Target, a DUF1652 domain-containing protein from Pseudomonas: MFLSALELRNIVESSFLPKRCQCTLSPDLSMTVKVYSDNETDHLDLCVTGIDAHRLNGCREINHLIAELRTDLEHKTHSQLLSPKSKAH

Starting nanobody: DVQLVESGGGLVHPGGSLRLSCAASGRTSSISRMGWFRQAPGKDREFVAAIKLRFGATYYADSVQGRFTISRDNDKNSVYLQMNSLKPEDTAVYYCAAHLNPDADPFLGNADYWGRGTQVTVSS

Here is the predicted structure of the unmutated complex.
């Protein structure tokens, strides 16, 4: 399956609303995703580079990537080394 | 049944560079992610960088973003950490880590396998 670079970028960026997200795709199909903090600085909550967009050849692969990035964003924004739910019990 | 061996540590002046290597052996086909953590004396182990193998995604701690680069060899079970513009606060034992579970938190120090560590010292 084939999406344009613009379509792919729009899907990824919109997946993080209301957070600001920049998705860039280089000519060699290496993709970078930056998700910014909600505060007034340009602090990044997540910066992922080197994503091989050649591997994003269908809706399932794109959904897997988005789910992976959302999970990583959630982990990063907690800023704790231990999962409160798994350790508290 | 996975072994991780780090190399490339040493002593360097501030502003210098080092390249760390981590070779994985054993049952490496189940590894979903490899990365680097570091621990300075008297401090908690902290995340440095990771690469997820499914899409090649790379992640960096804020303190090393733009200075360190993680990469892997396409034909080898090895990852590398290129460390540029080194600072005294980068001084630590650097550990290679591997995770089997693709959904594991890449920023927590709960990897399934760890190397023995390699010392990096940045001093004038």
């Amino acid at each position: 399956m084939f999406l344009s670079a613009l379509e792919l970028r729009n899907i990824v960026e919109s997946s993080f609303l209301p957070k600001r997200c920049q998705c860039t795709l280089s000519p060699d199909l290496s993709m970078t995703v930056k998700v910014y903090s909600d505060n007034e600085t340009d602090h990044l909550d997540l910066c992922v580079t080197g994503i091989d967009a050649h591997r994003l050849n269908g809706c399932r692969e794109i959904n897997h990537l988005i789910a992976e990035l959302r999970t990583d964003l959630e982990h990063k924004t907690h800023s704790q080394l231990l999962s409160p739910k798994s350790k508290a019990h | 049944d996975v072994q991780l061996v780090e190399s490339g540590g040493g002593l360097v002046h501030p502003g210098g560079s080092l390249r760390l290597s981590c070779a994985a052996s054993g049952r490496t086909s189940s590894i979903s992610r490899m990365g680097w953590f570091r621990q300075a004396p008297g401090k908690d182990r902290e995340f440095v960088a990771a690469i997820k193998l499914r899409f090649g995604a790379t992640y960096y701690a804020d303190s090393v973003q733009g200075r360190f680069t993680i990469s892997r060899d396409n034909d080898k079970n090895s990852v590398y950490l290129q460390m540029n513009s080194l600072k005294p606060e980068d001084t630590a034992v650097y550990y290679c880590a591997a995770h089997l579970n693709p959904d594991a938190d890449p920023f927590l120090g709960n990897a399934d396998y760890w190397g023995r560590g390699t010392q990096v010292t940045v001093s004038s």

The site combines a strand (target Leu46 to Thr49), the loop after it, and a helical surface that includes target Arg55, His64, Leu65, Glu68, Asp72, His75 and Lys76. Every structure and binding outcome here is a computational prediction, and none comes from an assay. Residues are numbered sequentially along each chain, not by an antibody scheme. All swaps are in the binder, and each round is compared with the parent sequence, the best design so far.

## Round 1: Positions 53, 58 and 103

What do L53I and T58K in CDR2 do together with D103L in CDR3? Computed binding goes up sharply, and this becomes the parent sequence. The starting nanobody has no reliable pose. Now Ile53 makes a backbone hydrogen bond to target Arg55, Lys58 pairs its backbone with that of target Thr49, and Leu103 grazes target Thr71 and His75. This round alone cannot divide the credit.

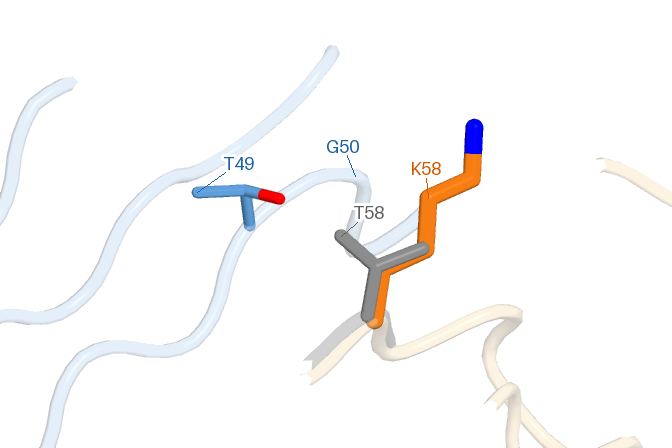
T58K is shown near target Thr49 and Gly50, with the old side chain gray, the new one orange and target residues blue. Only one of the repeated predictions is pictured each time, with dashes for its possible hydrogen bonds; a bond that most other predictions lack is treated as absent in the text.

## Round 2: Positions 52, 107 and 109

How does the binder fare with K52N, F107E and G109S? It underperforms badly in silico. Asn52 trades the lysine's salt bridge to target Asp72 for a hydrogen bond to target Glu68, while binder Arg33 picks up both acids and Ile53 loses its bond. Glu107 adds a salt bridge to target Lys76, and position 109 stays out of steady contact. Losing the aromatic ring at 107 may hurt, but no swap is isolated.

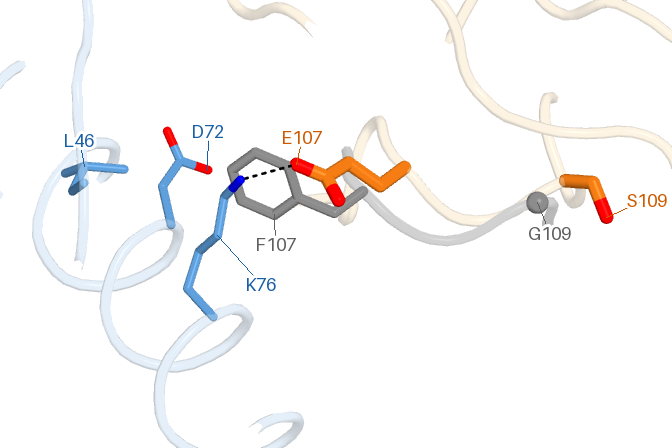
F107E and G109S appear with target Leu46, Asp72 and Lys76.

## Round 3: Position 54

Does R54K, one positive residue for another, matter? Computed binding is about the same, so the parent sequence stays. Lysine keeps the hydrogen bonds to target Arg55 and His64 but gives up the packing against His64 and the salt bridge to target Glu68, which therefore seem dispensable.

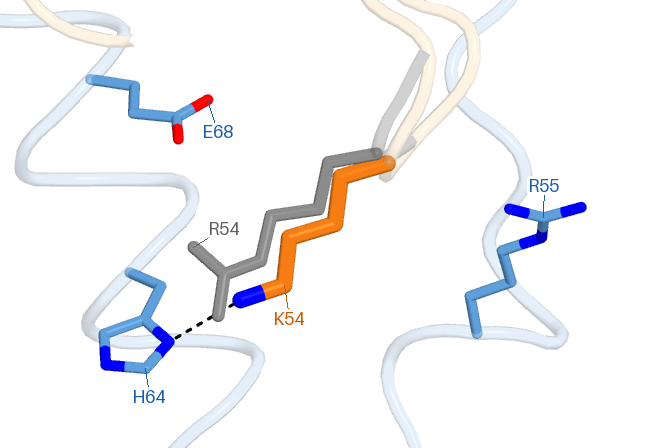
R54K is drawn with target Arg55, His64 and Glu68.

## Round 4: Positions 52, 54 and 105

What comes of K52S, R54I and D105N? The variant is a poorer predicted binder. Ser52 loses the salt bridge to target Asp72, and Ile54 keeps only the backbone bond to target Arg55. Asn105 adds hydrogen bonds to target His75 and Ser79, and binder Arg33 gains salt bridges, yet these do not rescue the combination.

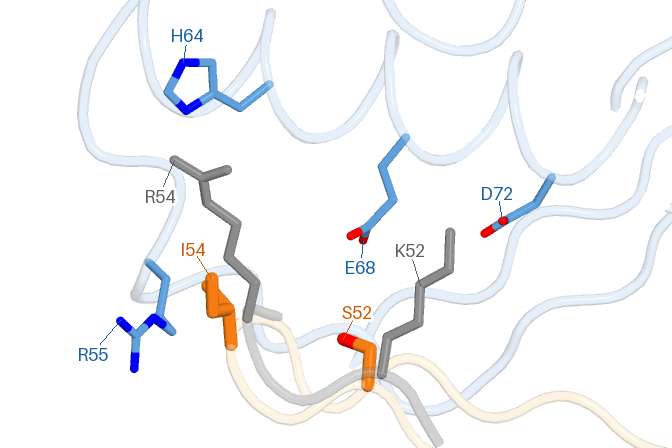
R54I and K52S are shown beside target Arg55, His64, Glu68 and Asp72.

## Round 5: Position 105

What happens when D105L makes this CDR3 position hydrophobic? Computed binding drops steeply. Both side chains lie against target His75, so the contacts do not explain it. The spot may be exposed enough to water to prefer a polar group.

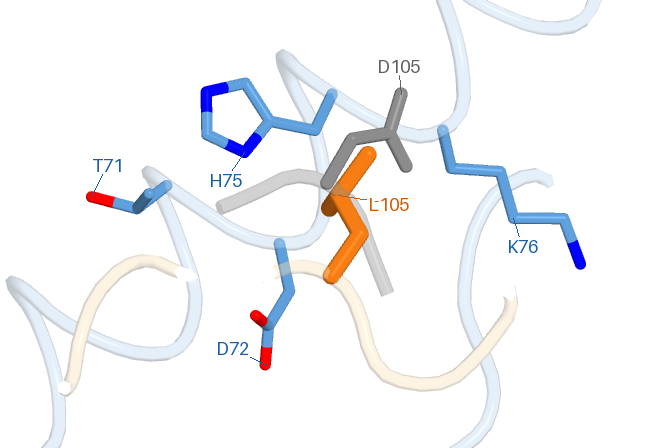
D105L appears with target Thr71, Asp72, His75 and Lys76.

## Round 6: Positions 54, 58 and 104

How do R54G, K58S and A104V compare with the parent sequence? Together they make a much poorer predicted binder. Gly54 loses the arginine's contacts with target His64 and Glu68. Ser58 retains the backbone pairing with target Thr49, and Val104, like alanine, only brushes target His75. Any of the three could be responsible.

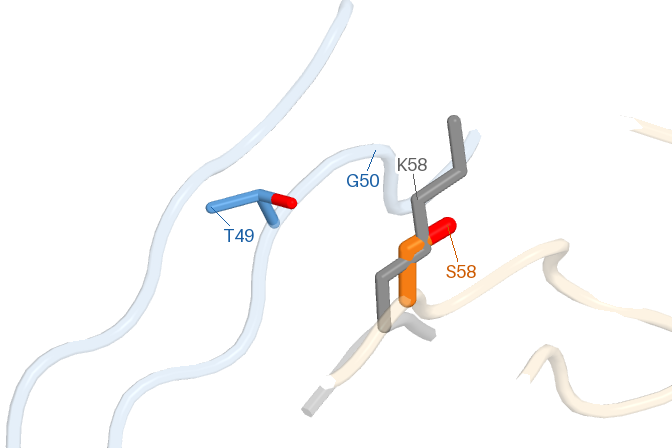
K58S is drawn next to target Thr49 and Gly50.

## Round 7: Position 52

What does K52T do alone? It outperforms the parent sequence in silico and is carried forward. Thr52 gives up the salt bridge to target Asp72 and only skims target Glu68, and Ile53 loses its backbone bond. However, binder Arg33 takes over Asp72, Phe55 settles against Glu68, and Leu103 against target Thr71. A shorter side chain plausibly makes room for Arg33, though the same handover accompanies the declines with Asn52 and Ser52, so it is no guarantee.

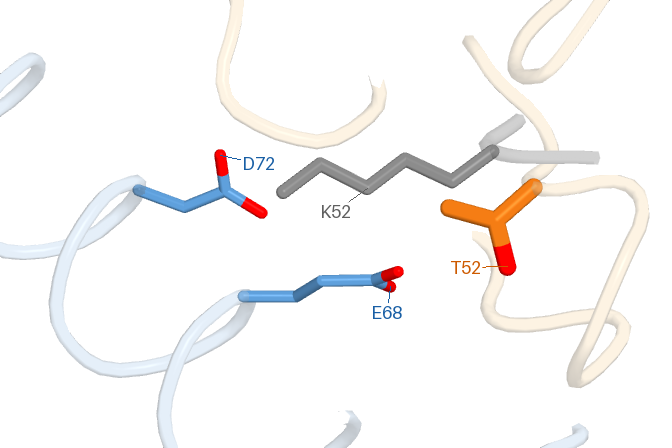
K52T is shown with target Glu68 and Asp72.

## Round 8: Position 58

What if K58T restores the starting residue? Computed binding goes down a long way. Threonine keeps the backbone pairing with target Thr49 and even adds hydrogen bonds to that residue, so the contacts leave the loss unexplained. Still, the reversal suggests that Lys58 contributes to the gain in round 1.

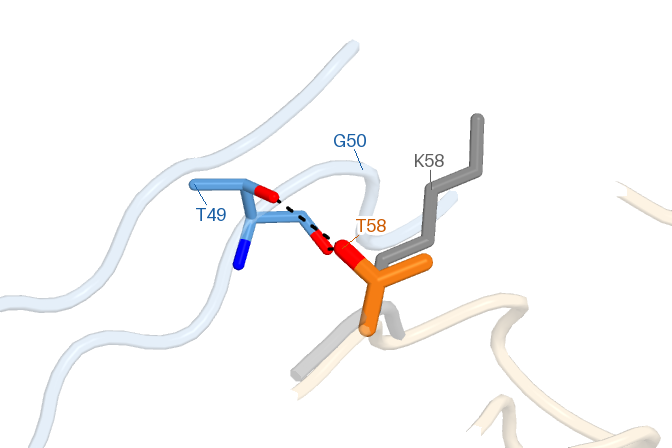
K58T appears beside target Thr49 and Gly50.

## Round 9: Position 57

How does A57V play out in CDR2? The variant heavily underperforms in silico and has no dependable pose. Ala57 lightly touches target Val48, Thr49, Gly50 and Ile51, right beside the backbone pairing. A branched side chain probably crowds that close approach.

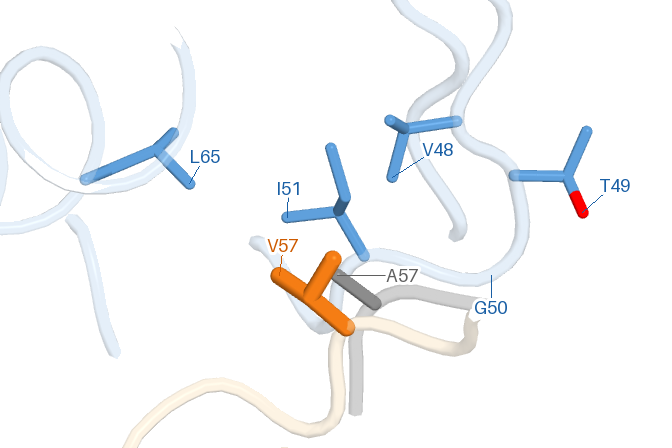
A57V is drawn among target Val48, Thr49, Gly50, Ile51 and Leu65.

## Round 10: Position 57

And A57D, which puts a charge there? It gives a far poorer predicted binder, also without a reliable pose. Aspartate would bring extra bulk and a charge near the nonpolar target Val48 and Ile51. Taken with valine, this suggests a tight limit on size.

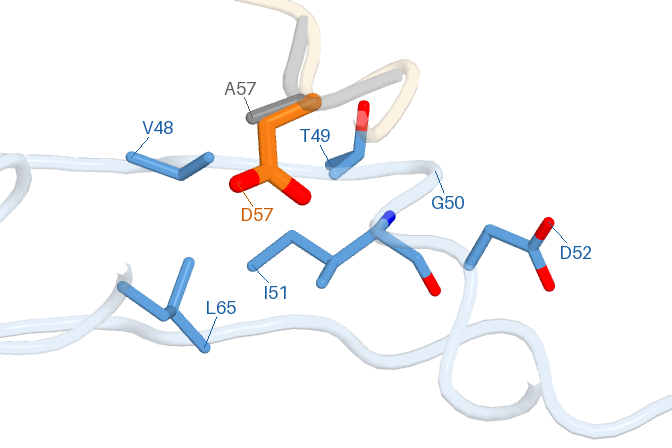
The A57D variant is laid onto the earlier pose, with target Val48 to Asp52 and Leu65.

## Round 11: Position 33

What is the effect of R33F in CDR1? Computed binding falls sharply, and the model no longer places the binder with confidence. Phenylalanine cannot replace the arginine's salt bridge to target Asp72, so this acidic patch appears to need a positive partner.

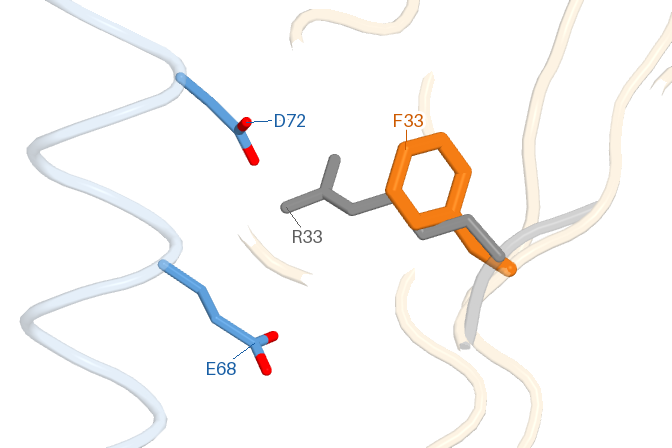
The R33F variant is overlaid on the earlier pose, near target Glu68 and Asp72.

## Round 12: Position 106

How does P106I affect the design? The result is a much better predicted binder and the new parent sequence. Pro106 rests against target Asp72, whereas Ile106 has no lasting target contact. Meanwhile, binder Arg33 adds a salt bridge to target Glu68. The benefit looks indirect: removing proline's rigid ring may let CDR3 and its neighbors settle differently.

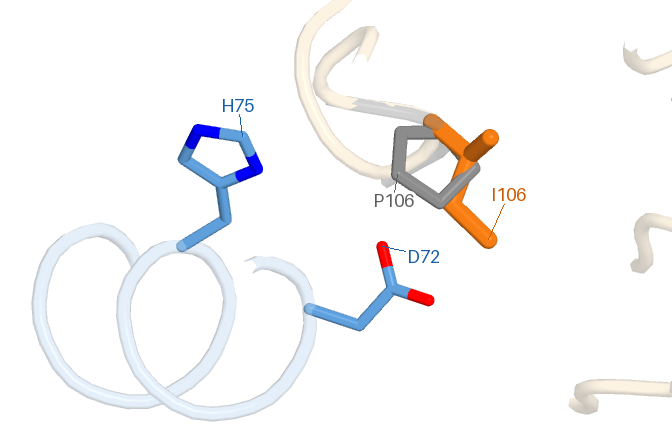
P106I is shown with target Asp72 and His75.

## Round 13: Position 59

What does removing a hydroxyl with Y59F do? Computed binding holds roughly level, and Tyr59 stays. Phenylalanine loses the hydrogen bond to target Asp72 but still lies against it and target Leu46 and Val48. The ring seems to matter more than the hydroxyl.

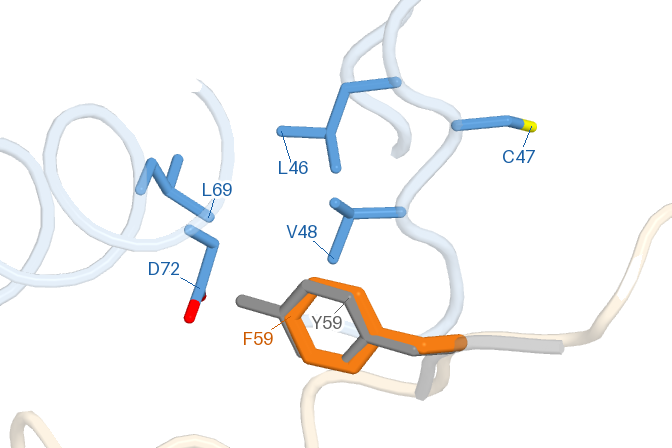
Y59F appears with target Leu46, Cys47, Val48, Leu69 and Asp72.

## Round 14: Position 105

Does D105N, taken singly, make a difference? It performs much like the parent sequence in silico and is not kept. Asparagine sits against target His75 as aspartate does. Given the leucine result, the position seems to need a small polar residue, with the charge optional.

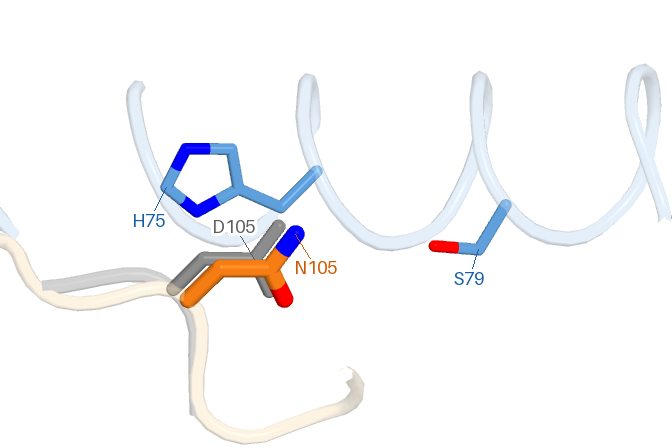
D105N is drawn near target His75 and Ser79.

## Round 15: Position 54

What about R54V? The variant is an about equally good predicted binder, so Arg54 remains. In this parent sequence the arginine only leans on target His64, and valine exchanges that for a backbone bond to target Arg55. Neither length nor charge seems essential, though isoleucine and glycine appear only in combinations and cannot be judged separately.

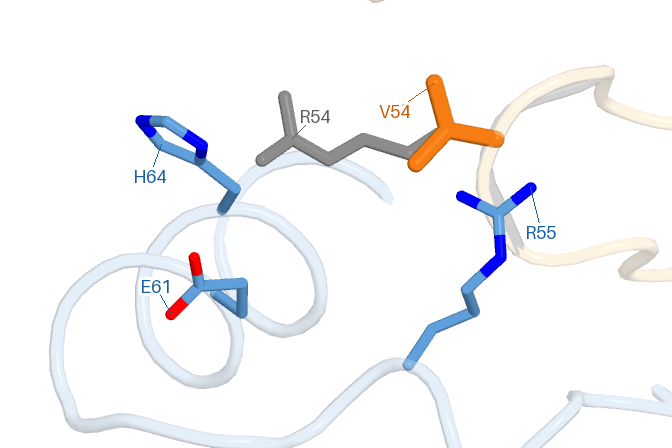
R54V is shown beside target Arg55, Glu61 and His64.

## Round 16: Positions 55, 56 and 107

What follows from F55V, G56P and F107P? Computed binding plunges, and no trustworthy pose remains. Binder Phe55 normally nestles among target Arg55, Leu56, His64, Leu65 and Glu68, pairing its backbone with target Asp52. Gly56 skirts target Thr49 to Ile51, and Phe107 covers target Asp72, His75 and Lys76. Lost packing and proline's backbone constraints could both contribute.

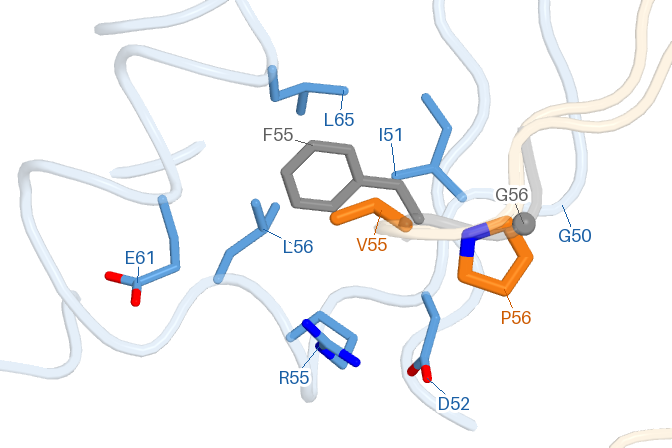
F55V and G56P are laid onto the earlier pose, with target Gly50, Ile51, Asp52, Arg55, Leu56, Glu61 and Leu65.

## Round 17: Positions 55, 105 and 107

How do F55W, D105E and F107L fare? They underperform by a wide margin in silico, leaving the pose uncertain. Tryptophan may overfill the hollow by target Leu56 and Leu65, while the other swaps alter both side chains lying against target His75. The causes cannot be separated.

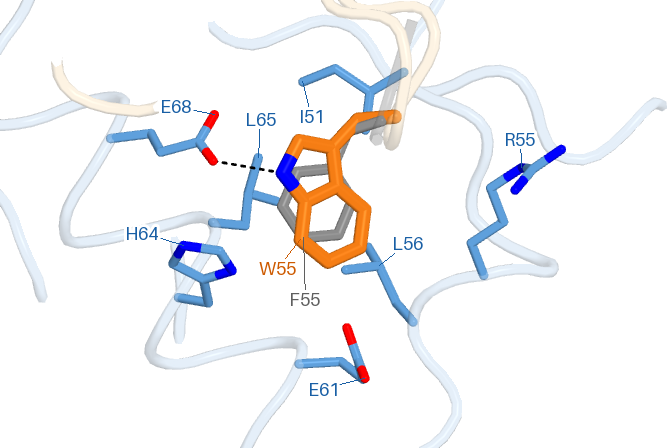
F55W appears among target Ile51, Arg55, Leu56, Glu61, His64, Leu65 and Glu68.

## Round 18: Position 55

What does F55L do by itself? Computed binding is essentially unchanged, and Phe55 stays. Leucine keeps the backbone pairing with target Asp52 and the packing against target Arg55, Leu56 and Leu65, trading target His64 and Glu68 for Ile51. A well-fitting hydrophobic side chain seems sufficient, aromatic or not.

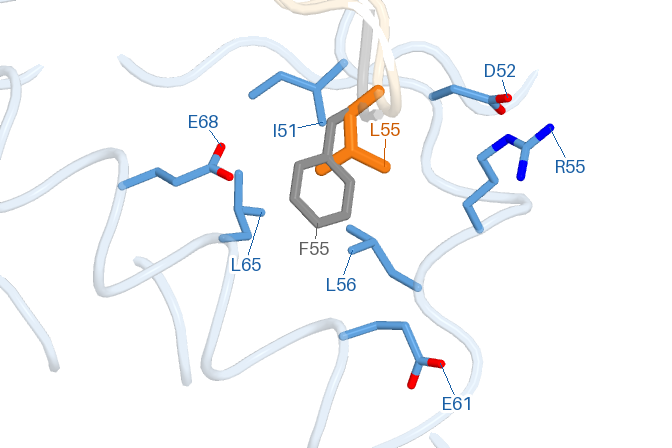
F55L is drawn with target Ile51, Asp52, Arg55, Leu56, Glu61, Leu65 and Glu68.

## What the target wants

The best design, from round 12, carries K52T, L53I, T58K, D103L and P106I. It has a confidently modelled interface and is a far better predicted binder than the start.

Final nanobody: DVQLVESGGGLVHPGGSLRLSCAASGRTSSISRMGWFRQAPGKDREFVAAITIRFGAKYYADSVQGRFTISRDNDKNSVYLQMNSLKPEDTAVYYCAAHLNPLADIFLGNADYWGRGTQVTVSS

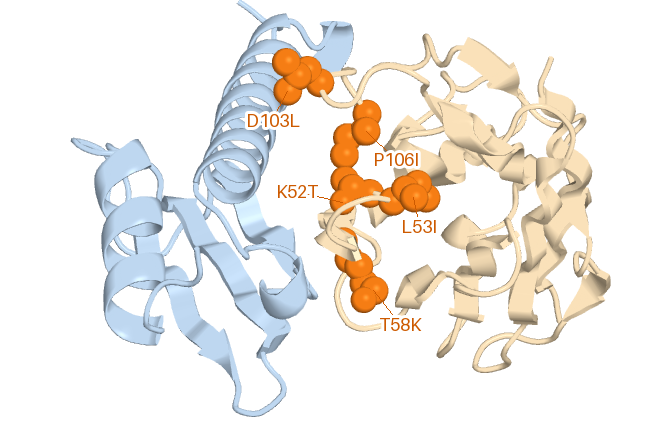
The final complex shows the target in pale blue, the binder in pale orange and side chains that differ from the start as orange spheres.

The predictions favor a binder whose CDR2 backbone pairs with target Thr49 and Asp52, with lysine at 58, a small alanine at 57, phenylalanine or leucine at 55, and an aromatic ring at 59 against target Leu46 and Val48. They favor Arg33 bridging target Glu68 and Asp72, with threonine rather than lysine at 52. Along the target helix, the preferred CDR3 has Leu103, aspartate or asparagine at 105, isoleucine rather than proline at 106, and Phe107, although positions 103 and 107 are never tested alone. Position 54 accepts arginine, lysine or valine.

The predictions argue against enlarging binder Ala57, replacing Arg33 with a nonpolar ring, or using threonine at 58 or leucine at 105. Extra hydrogen bonds or salt bridges do not by themselves assure better computed binding.